Engineer: The target is the bacterial enamine deaminase RidA: MTRPLVRLNPPALWDATGNHHSQGTLIETGRLAIFSGQIAAQKGTDHVPASLREQTDIVCRNLRLCLESIGASPSDIVSLRAYIVDWTPDKAAEVFEPLVAFLGDTMPAMTGIGVNALFSPELRIEIEMVARVPDQS

The starting minibinder is: SYEYLLDLTEKNFNRYFALMRIYFAAARYKAKGDTEKYEKAKELLKEFQEAKDKDDIEKMKEVFREFAKDLGL

The two are predicted to dock like this:
Amino acid sequence: MTRPLVRLNPPALWDATGNHHSQGTLIETGRLAIFSGQIAAQKGTDHVPASLREQTDIVCRNLRLCLESIGASPSDIVSLRAYIVDWTPDKAAEVFEPLVAFLGDTMPAMTGIGVNALFSPELRIEIEMVARVPDQS
Amino acid sequence: SYEYLLDLTEKNFNRYFALMRIYFAAARYKAKGDTEKYEKAKELLKEFQEAKDKDDIEKMKEVFREFAKDLGL
């Protein structure tokens, strides 16, 4: 039986839950899985879509596959770190909409960072995830 | 809550957190299939961005108050 993760939102800080994340996630016990950053890569093809939205969709599907590999769900996500090439706020819908659809009601710790480049020039977004490995049931 | 939104608009307005909140609200409406609120949020995002391009803080606050009212917060 796996208890819900404790989300930390100190009142002295801005309320991150309005922005679909938490200021922290507390891990008191259990196991963590730290996954490599996910990019818009899929088995069976080397095609990368040009649009940031389509790449974010693929990344979220890959994050789901990561969770499945350890029997986890989005509620087990501890933290996410997003790296987005040439970030401007007007790109927010293209990232936030797929991400919120993936997260559901889960509000993990979250960082978003604009970067100059990722591994290859066609890649526009990469997301790292830390998740709790749930107990076997 | 209404008190937190008053704090954002009256005492501790931060254009980046306000903008981010409207974007995330739109994403939540879309995920839940609330088309009416999604379209309203997109309209407010356009108005907010126009005010931000002009560095018009009072207009940004006005747009955010309208967002907060429409959410029932």

Analyst: Every structure and binding effect discussed here is a computer prediction, with nothing measured.

Engineer: Claim: the binder's p.Ala31Lys+p.Thr35Ile variant and its parent, the starting design, bind about equally. True or false?

Analyst: False; it is predicted to bind far worse. In the parent, Ala31 on helix 1 grazes target Val100 and Ala101, while Thr35 on helix 2 makes no lasting contact. The variant cannot be placed reliably, so the contacts do not reveal which mutation is responsible.

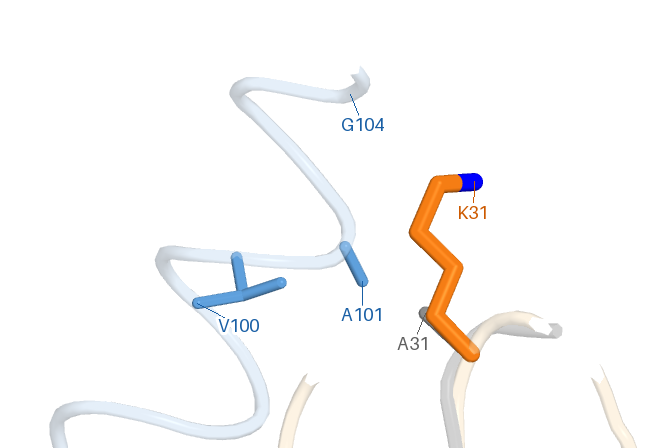
Close-up of p.Ala31Lys, with the old side chain gray, the new one orange, and target Val100, Ala101 and Gly104 blue. Only one of the repeated predictions is pictured each time, with dashes for its possible hydrogen bonds; some don't hold up in repeat predictions, and the text doesn't count them.

Engineer: Does p.Arg21Glu+p.Arg28Gly reduce affinity?

Analyst: Yes, predicted affinity falls sharply, leaving no dependable pose. Both helix 1 arginines hold a target loop in the parent: Arg21 hydrogen-bonds to the backbone of target Asp15, and Arg28 to target His20. Glutamate cannot donate such a bond and glycine has no side chain, which may release the loop.

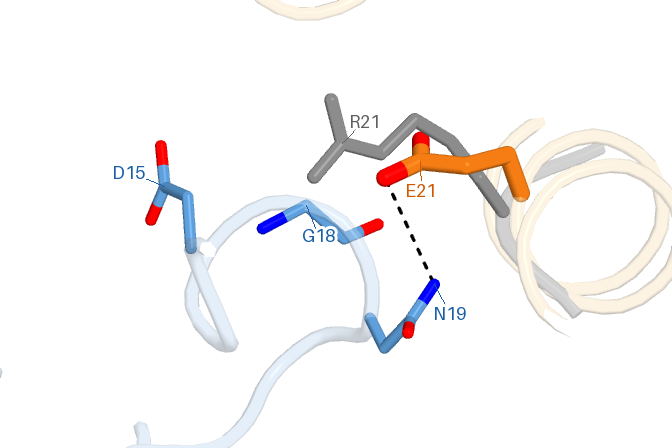
Mutation p.Arg21Glu beside target Asp15, Gly18 and Asn19.

Engineer: Can p.Phe17Tyr+p.Lys30Tyr be regarded as beneficial?

Analyst: No, it is predicted to be detrimental. Binder Tyr17 rests against target Trp14 as phenylalanine does. Binder Tyr30 still meets target Glu97 but lacks lysine's salt bridge, a plausible cost even though a positive charge near target Arg53 disappears. Binder Arg21 also loses its bond to target Asp15.

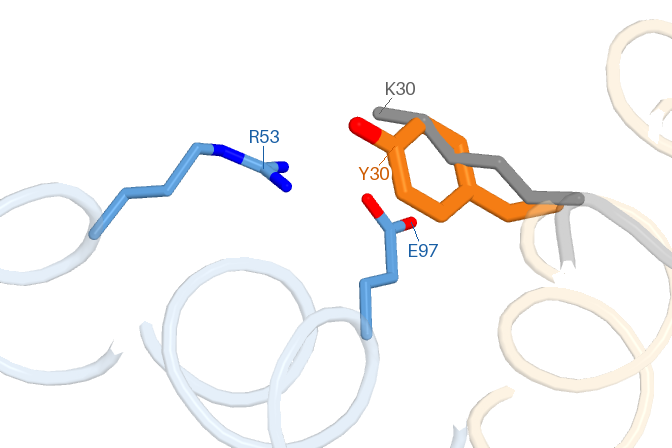
Mutation p.Lys30Tyr with target Arg53 and Glu97.

Engineer: Does p.Phe24Val+p.Ala27Gly bind more tightly or more loosely than the parent?

Analyst: Much more loosely in the prediction, with no trustworthy placement. Binder Phe24 spans the target's loop, at Asn19 and His20, and its helix, at Phe96 and Val100. Binder Ala27 lies against that same helix. Shrinking both probably hollows out the interface, and glycine may also loosen helix 1.

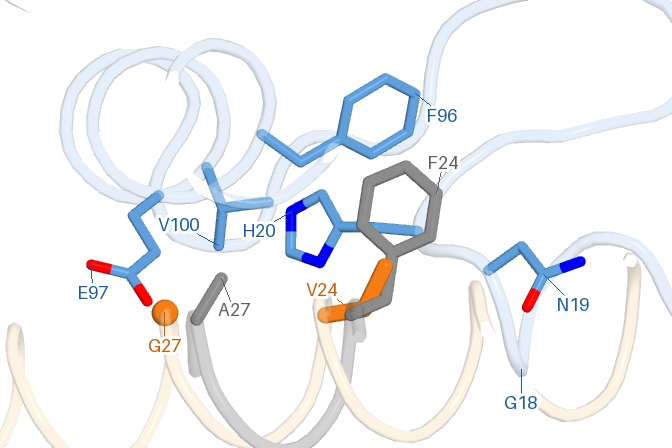
Mutations p.Phe24Val+p.Ala27Gly among target Asn19, His20, Phe96, Glu97 and Val100.

Engineer: Where does p.Tyr23His+p.Ala25Pro land relative to the parent?

Analyst: Far below it, with no convincing modelled complex. Binder Tyr23 covers target Ala92, Ala93 and Phe96, and histidine offers less nonpolar surface. Binder Ala25 has no regular target partner, but proline there could distort the binding helix. Either may contribute.

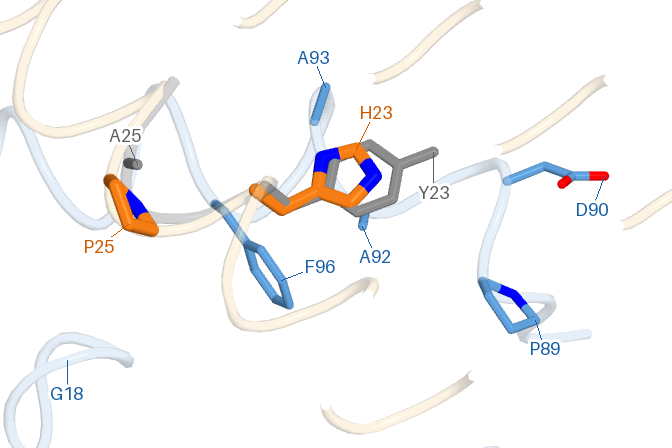
Mutations p.Tyr23His+p.Ala25Pro near target Ala92, Ala93 and Phe96.

Engineer: Claim: p.Arg21Trp+p.Arg28Trp binds about as well as the parent. True or false?

Analyst: False; computed binding is far worse, and the pose is uncertain. The binder's flexible arginines reach hydrogen-bonding partners at target Asp15 and His20. Bulky, rigid tryptophans presumably cannot follow that loop in the same way.

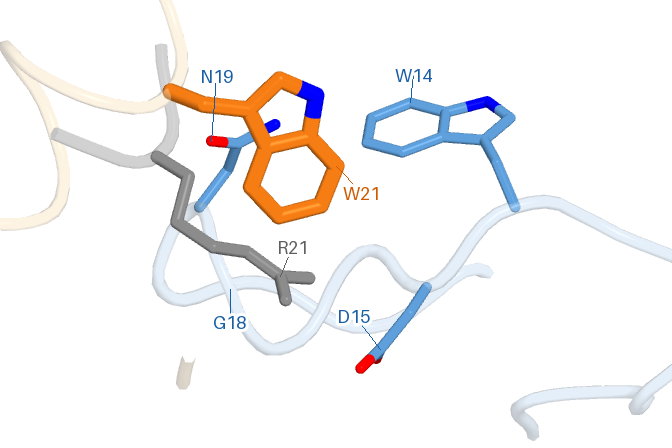
Mutation p.Arg21Trp beside target Trp14, Asp15, Gly18 and Asn19.

Engineer: Does p.Phe13Lys+p.Gln49Leu reduce affinity?

Analyst: No, predicted affinity increases, and this variant becomes the parent. Neither position 13 on helix 1 nor position 49 on helix 2 consistently touches the target, before or after. Elsewhere, binder Tyr16 gains contact with target Pro89, and binder Met20 trades target Asn19 for Pro89 and Ala92. The backbone of binder Arg21 loses its bond to Asn19. The benefit looks indirect, perhaps a reseating of helix 1, and neither mutation can be credited alone.

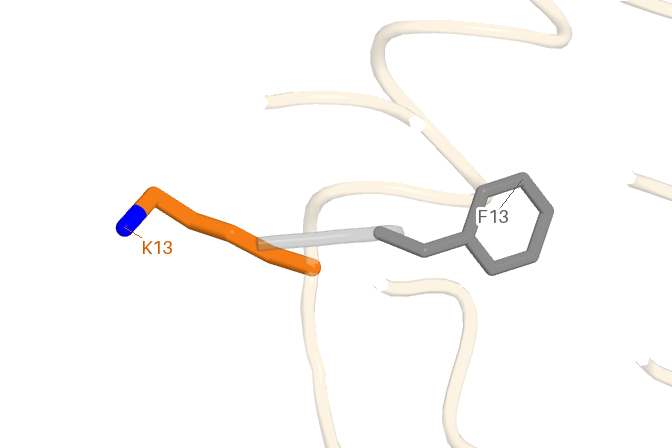
Mutation p.Phe13Lys, with the old binder laid onto the new pose and no target residue near enough to draw.

Engineer: Can p.Arg21Lys+p.Tyr23Gly be considered helpful for engaging the target?

Analyst: No, it is predicted to be strongly detrimental. Binder Lys21 only brushes the target loop, without arginine's bond to Asp15, so positive charge alone seems insufficient for that contact. Binder Gly23 gives up tyrosine's coverage of the target helix and scarcely reaches Phe96. New contacts around target Pro89 do not compensate.

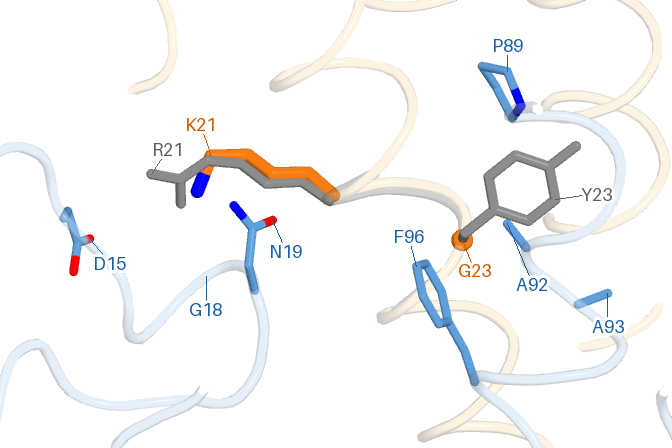
Mutations p.Arg21Lys+p.Tyr23Gly with target Asp15, Asn19, Ala92, Ala93 and Phe96.

Engineer: Is binding tighter or looser with p.Tyr4Trp+p.Phe17Ile?

Analyst: Tighter, by prediction, so both mutations join the parent. In a binder loop, Trp4 settles against target Trp14, which tyrosine only skims. Binder Ile17 retains the contact with Trp14 and adds a backbone hydrogen bond to target Asn19, which binder Arg21 now bonds to as well. The larger ring at 4 and smaller side chain at 17 may together fit this loop more closely.

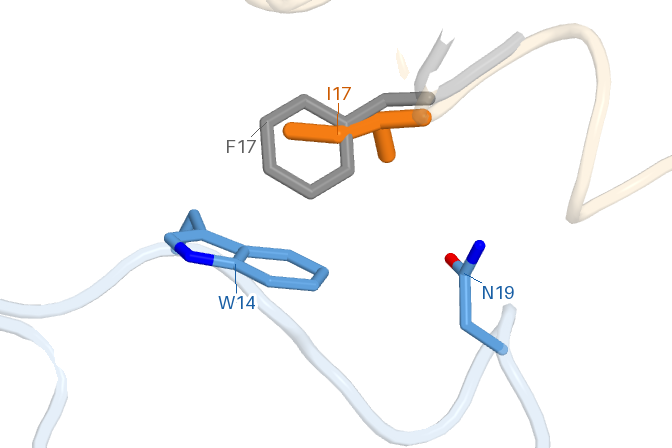
Mutation p.Phe17Ile beside target Trp14 and Asn19.

Engineer: Where does p.Met20Ile+p.Phe24Asn land against that parent?

Analyst: Far below it in predicted binding. Binder Ile20 keeps target Phe96 but exchanges Pro89 and Ala92 for Asn19, while binder Asn24 no longer reaches target Val100. Replacing a central aromatic ring with a small amide probably suits this largely nonpolar patch poorly, though the two effects are not separated.

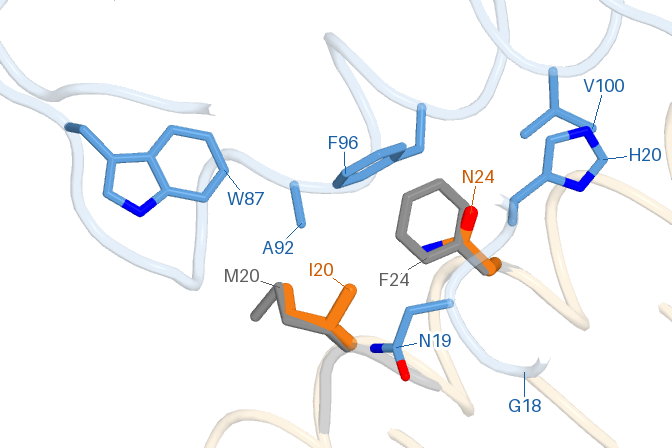
Mutations p.Met20Ile+p.Phe24Asn among target Asn19, His20, Ala92, Phe96 and Val100.

Engineer: Claim: p.Lys42Met+p.Asp70Asn and the parent bind about equally. True or false?

Analyst: True, as modelled, and the parent stays. These positions, on helices 2 and 3, have no persistent target contact in either design, which may explain why removing their charges matters little.

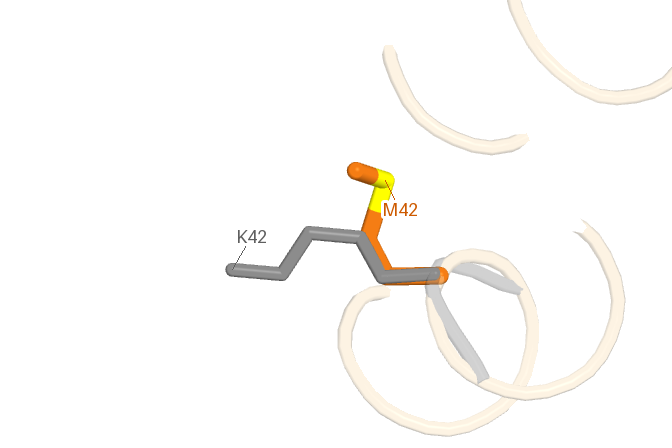
Mutation p.Lys42Met, with no target residue close enough to show.

Engineer: Does p.Tyr16Glu+p.Ala31Lys reduce affinity?

Analyst: No, computed affinity seems steady, and neither mutation is kept. Binder Glu16 loses tyrosine's contact with target Pro89, while binder Lys31 extends alanine's reach from target Ala101 to Val100 and Gly104. A loss and a gain may cancel. Lys31 is therefore tolerable here, and its earlier poor showing could reflect p.Thr35Ile or the different parent.

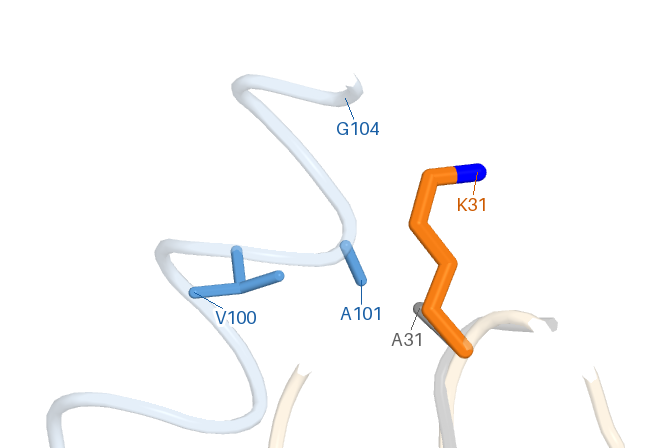
Mutation p.Ala31Lys near target Val100, Ala101 and Gly104.

Engineer: Can p.Met20Asn+p.Lys30Leu be regarded as beneficial?

Analyst: No, it is predicted to be inconsequential. Binder Asn20 retains target Phe96 but loses Pro89 and Ala92. Binder Leu30 touches target Glu97 without a salt bridge, and removes the like charge near target Arg53. Neither the methionine nor that bridge appears essential, but the parent is unchanged.

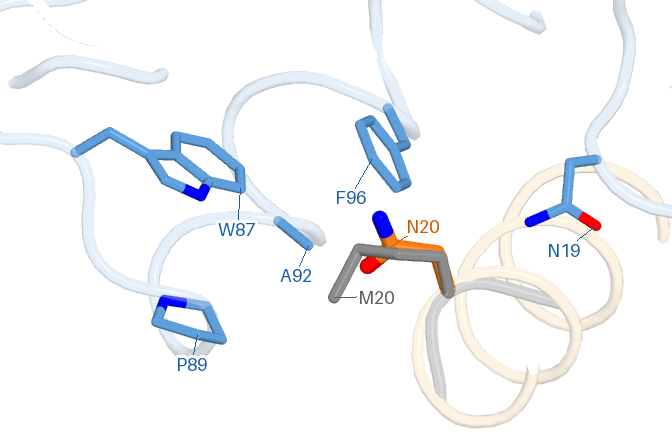
Mutation p.Met20Asn with target Asn19, Trp87, Pro89, Ala92 and Phe96.

Engineer: Does p.Arg28Glu+p.Tyr38His hold the target more tightly or more loosely?

Analyst: Far more loosely, according to the prediction. Binder Glu28 preserves arginine's contacts with target His20 and Val100, including a hydrogen bond to the histidine. On helix 2, binder His38 hardly reaches target Glu97, losing tyrosine's hydrogen bond. That loss or the charge reversal may contribute, but the contacts do not readily explain so large a drop.

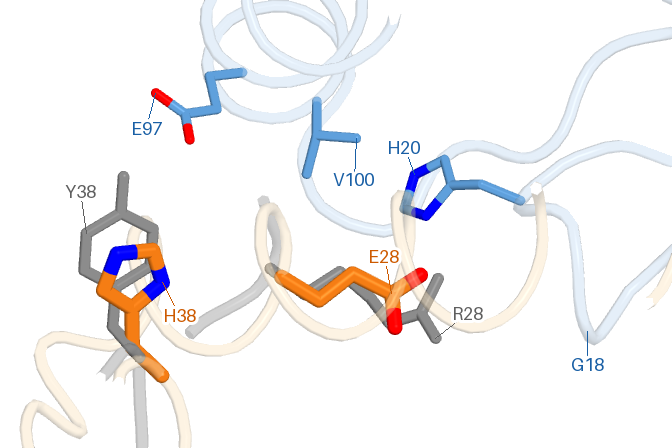
Mutations p.Arg28Glu+p.Tyr38His beside target Gly18, His20, Glu97 and Val100.

Engineer: Where does p.Arg21Leu+p.Ala31Glu land?

Analyst: Far below the parent, without a reliable predicted pose. Leucine's side chain cannot reproduce the hydrogen bonds from binder Arg21 to target Asp15 and Asn19. Glutamate also puts a charge where binder Ala31 meets target Ala101. Losing the arginine is a plausible cause, though it is not isolated.

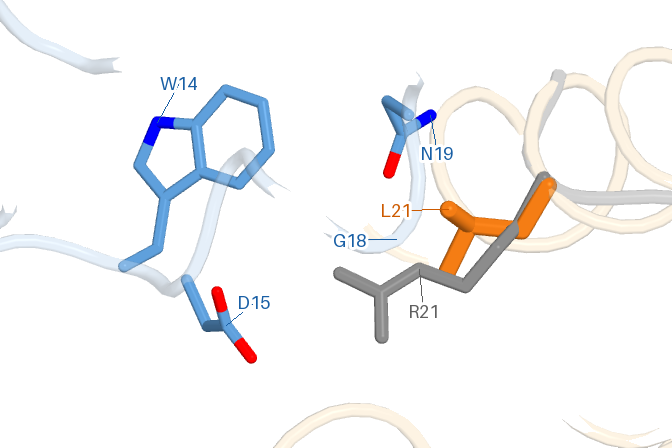
Mutation p.Arg21Leu, laid onto the earlier design's pose, with target Trp14, Asp15, Gly18 and Asn19.

Engineer: Claim: p.Ala27Ile+p.Arg28Ile binds about as well as the parent. True or false?

Analyst: False; it is expected to bind far worse. Binder Ile28 loses the hydrogen bond to target His20 and only grazes it. Binder Ile27 keeps alanine's target partners, Phe96, Glu97 and Val100, but its bulk may wedge the helices apart. Consistent with that, binder Met20, Arg21 and Tyr23 all shed contacts.

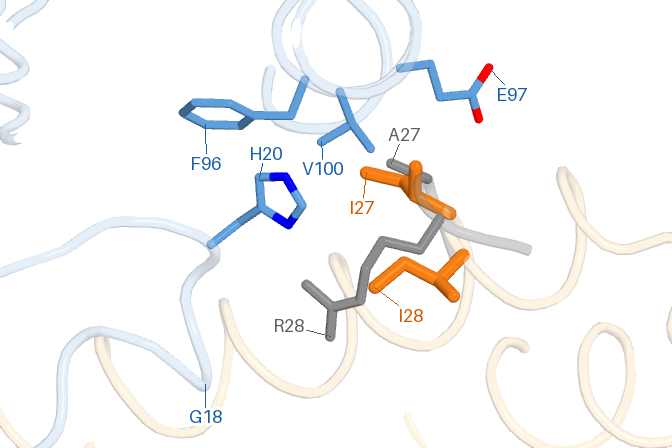
Mutations p.Ala27Ile+p.Arg28Ile against target His20, Phe96, Glu97 and Val100.

Engineer: Does p.Met20Tyr+p.Ala31Ile reduce affinity?

Analyst: No, modelled affinity holds about level, so the parent stays. Binder Tyr20 keeps methionine's partners and adds a hydrogen bond to target Trp87, while binder Ile31 still meets target Ala101. Binder Tyr38 lets go of target Glu97, possibly offsetting the gain.

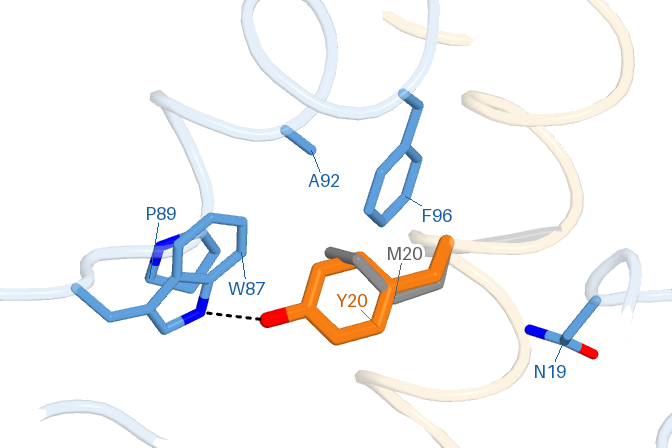
Mutation p.Met20Tyr among target Asn19, Trp87, Pro89, Ala92 and Phe96.

Engineer: Can p.Phe24Met+p.Arg28Tyr be counted as beneficial?

Analyst: No, it is computed to be detrimental. Binder Met24 keeps most of phenylalanine's partners but misses target Val100. Binder Tyr28 still lies against target His20 but hydrogen-bonds to target Asp105 instead. Binder Lys32 gains a salt bridge to that aspartate, while binder Tyr38 loses target Glu97. The new interactions apparently do not repay the lost ones.

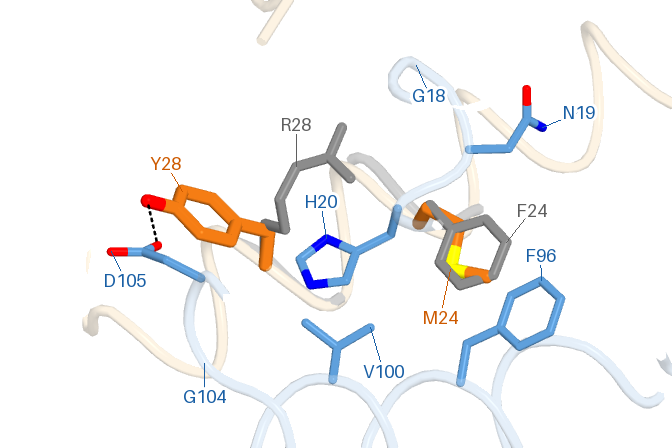
Mutations p.Phe24Met+p.Arg28Tyr with target Asn19, His20, Phe96, Val100 and Asp105.

Engineer: Does p.Trp4Val+p.Tyr23Leu bind more tightly or more loosely than the parent?

Analyst: Much more loosely, by prediction. Binder Val4 no longer holds target Trp14. Binder Leu23 keeps tyrosine's partners on the target helix, yet binder Ile17 loses its backbone bond to target Asn19, and binder Met20 leaves target Pro89. Removing both rings may unsettle the fit across loop and helix.

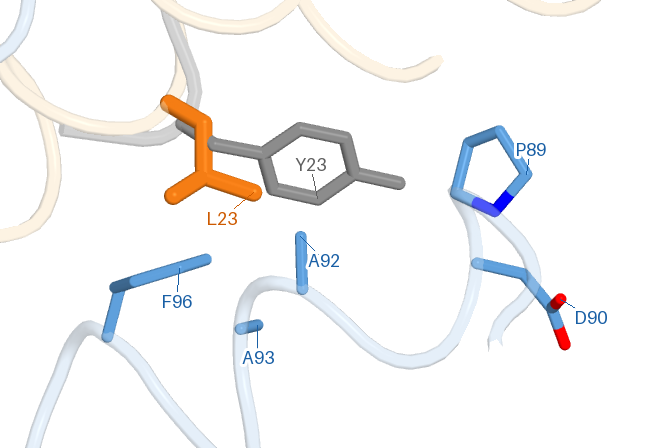
Mutation p.Tyr23Leu near target Pro89, Asp90, Ala92, Ala93 and Phe96.

Engineer: Which design is best overall?

Analyst: The one carrying p.Tyr4Trp+p.Phe13Lys+p.Phe17Ile+p.Gln49Leu. It is predicted to bind far better than the starting design, with a confidently modelled interface.

Its sequence is: SYEWLLDLTEKNKNRYIALMRIYFAAARYKAKGDTEKYEKAKELLKEFLEAKDKDDIEKMKEVFREFAKDLGL

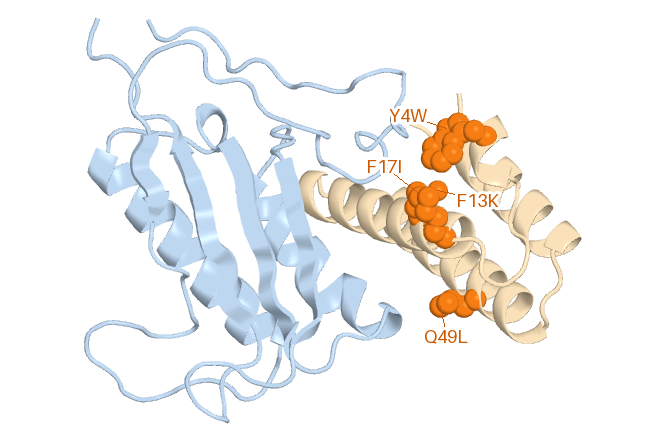
The whole final complex, with the target pale blue, the binder pale orange, and side chains that differ from the start as orange spheres.

Engineer: What does this target want from a binder?

Analyst: The predictions favor a helix that bridges two target surfaces, although paired mutations make each position's role an inference. Along the target loop from Trp14 to His20, they favor nonpolar binder Trp4 and Ile17 against the tryptophan, with Arg21 and Arg28 supplying long, flexible hydrogen-bond donors. Along the target helix from Pro89 to Ala101, they favor aromatic binder Tyr23 and Phe24 and a small Ala27.

Binder Lys30 and Tyr38 engage target Glu97, though either polar interaction can be lost without an overall cost. Binder positions 20 and 31 accept varied side chains, and Lys13 with Leu49 seems to help indirectly. The predictions disfavor replacing the two arginines, shrinking the central aromatics, crowding position 27, or putting glycine or proline into the binding helix.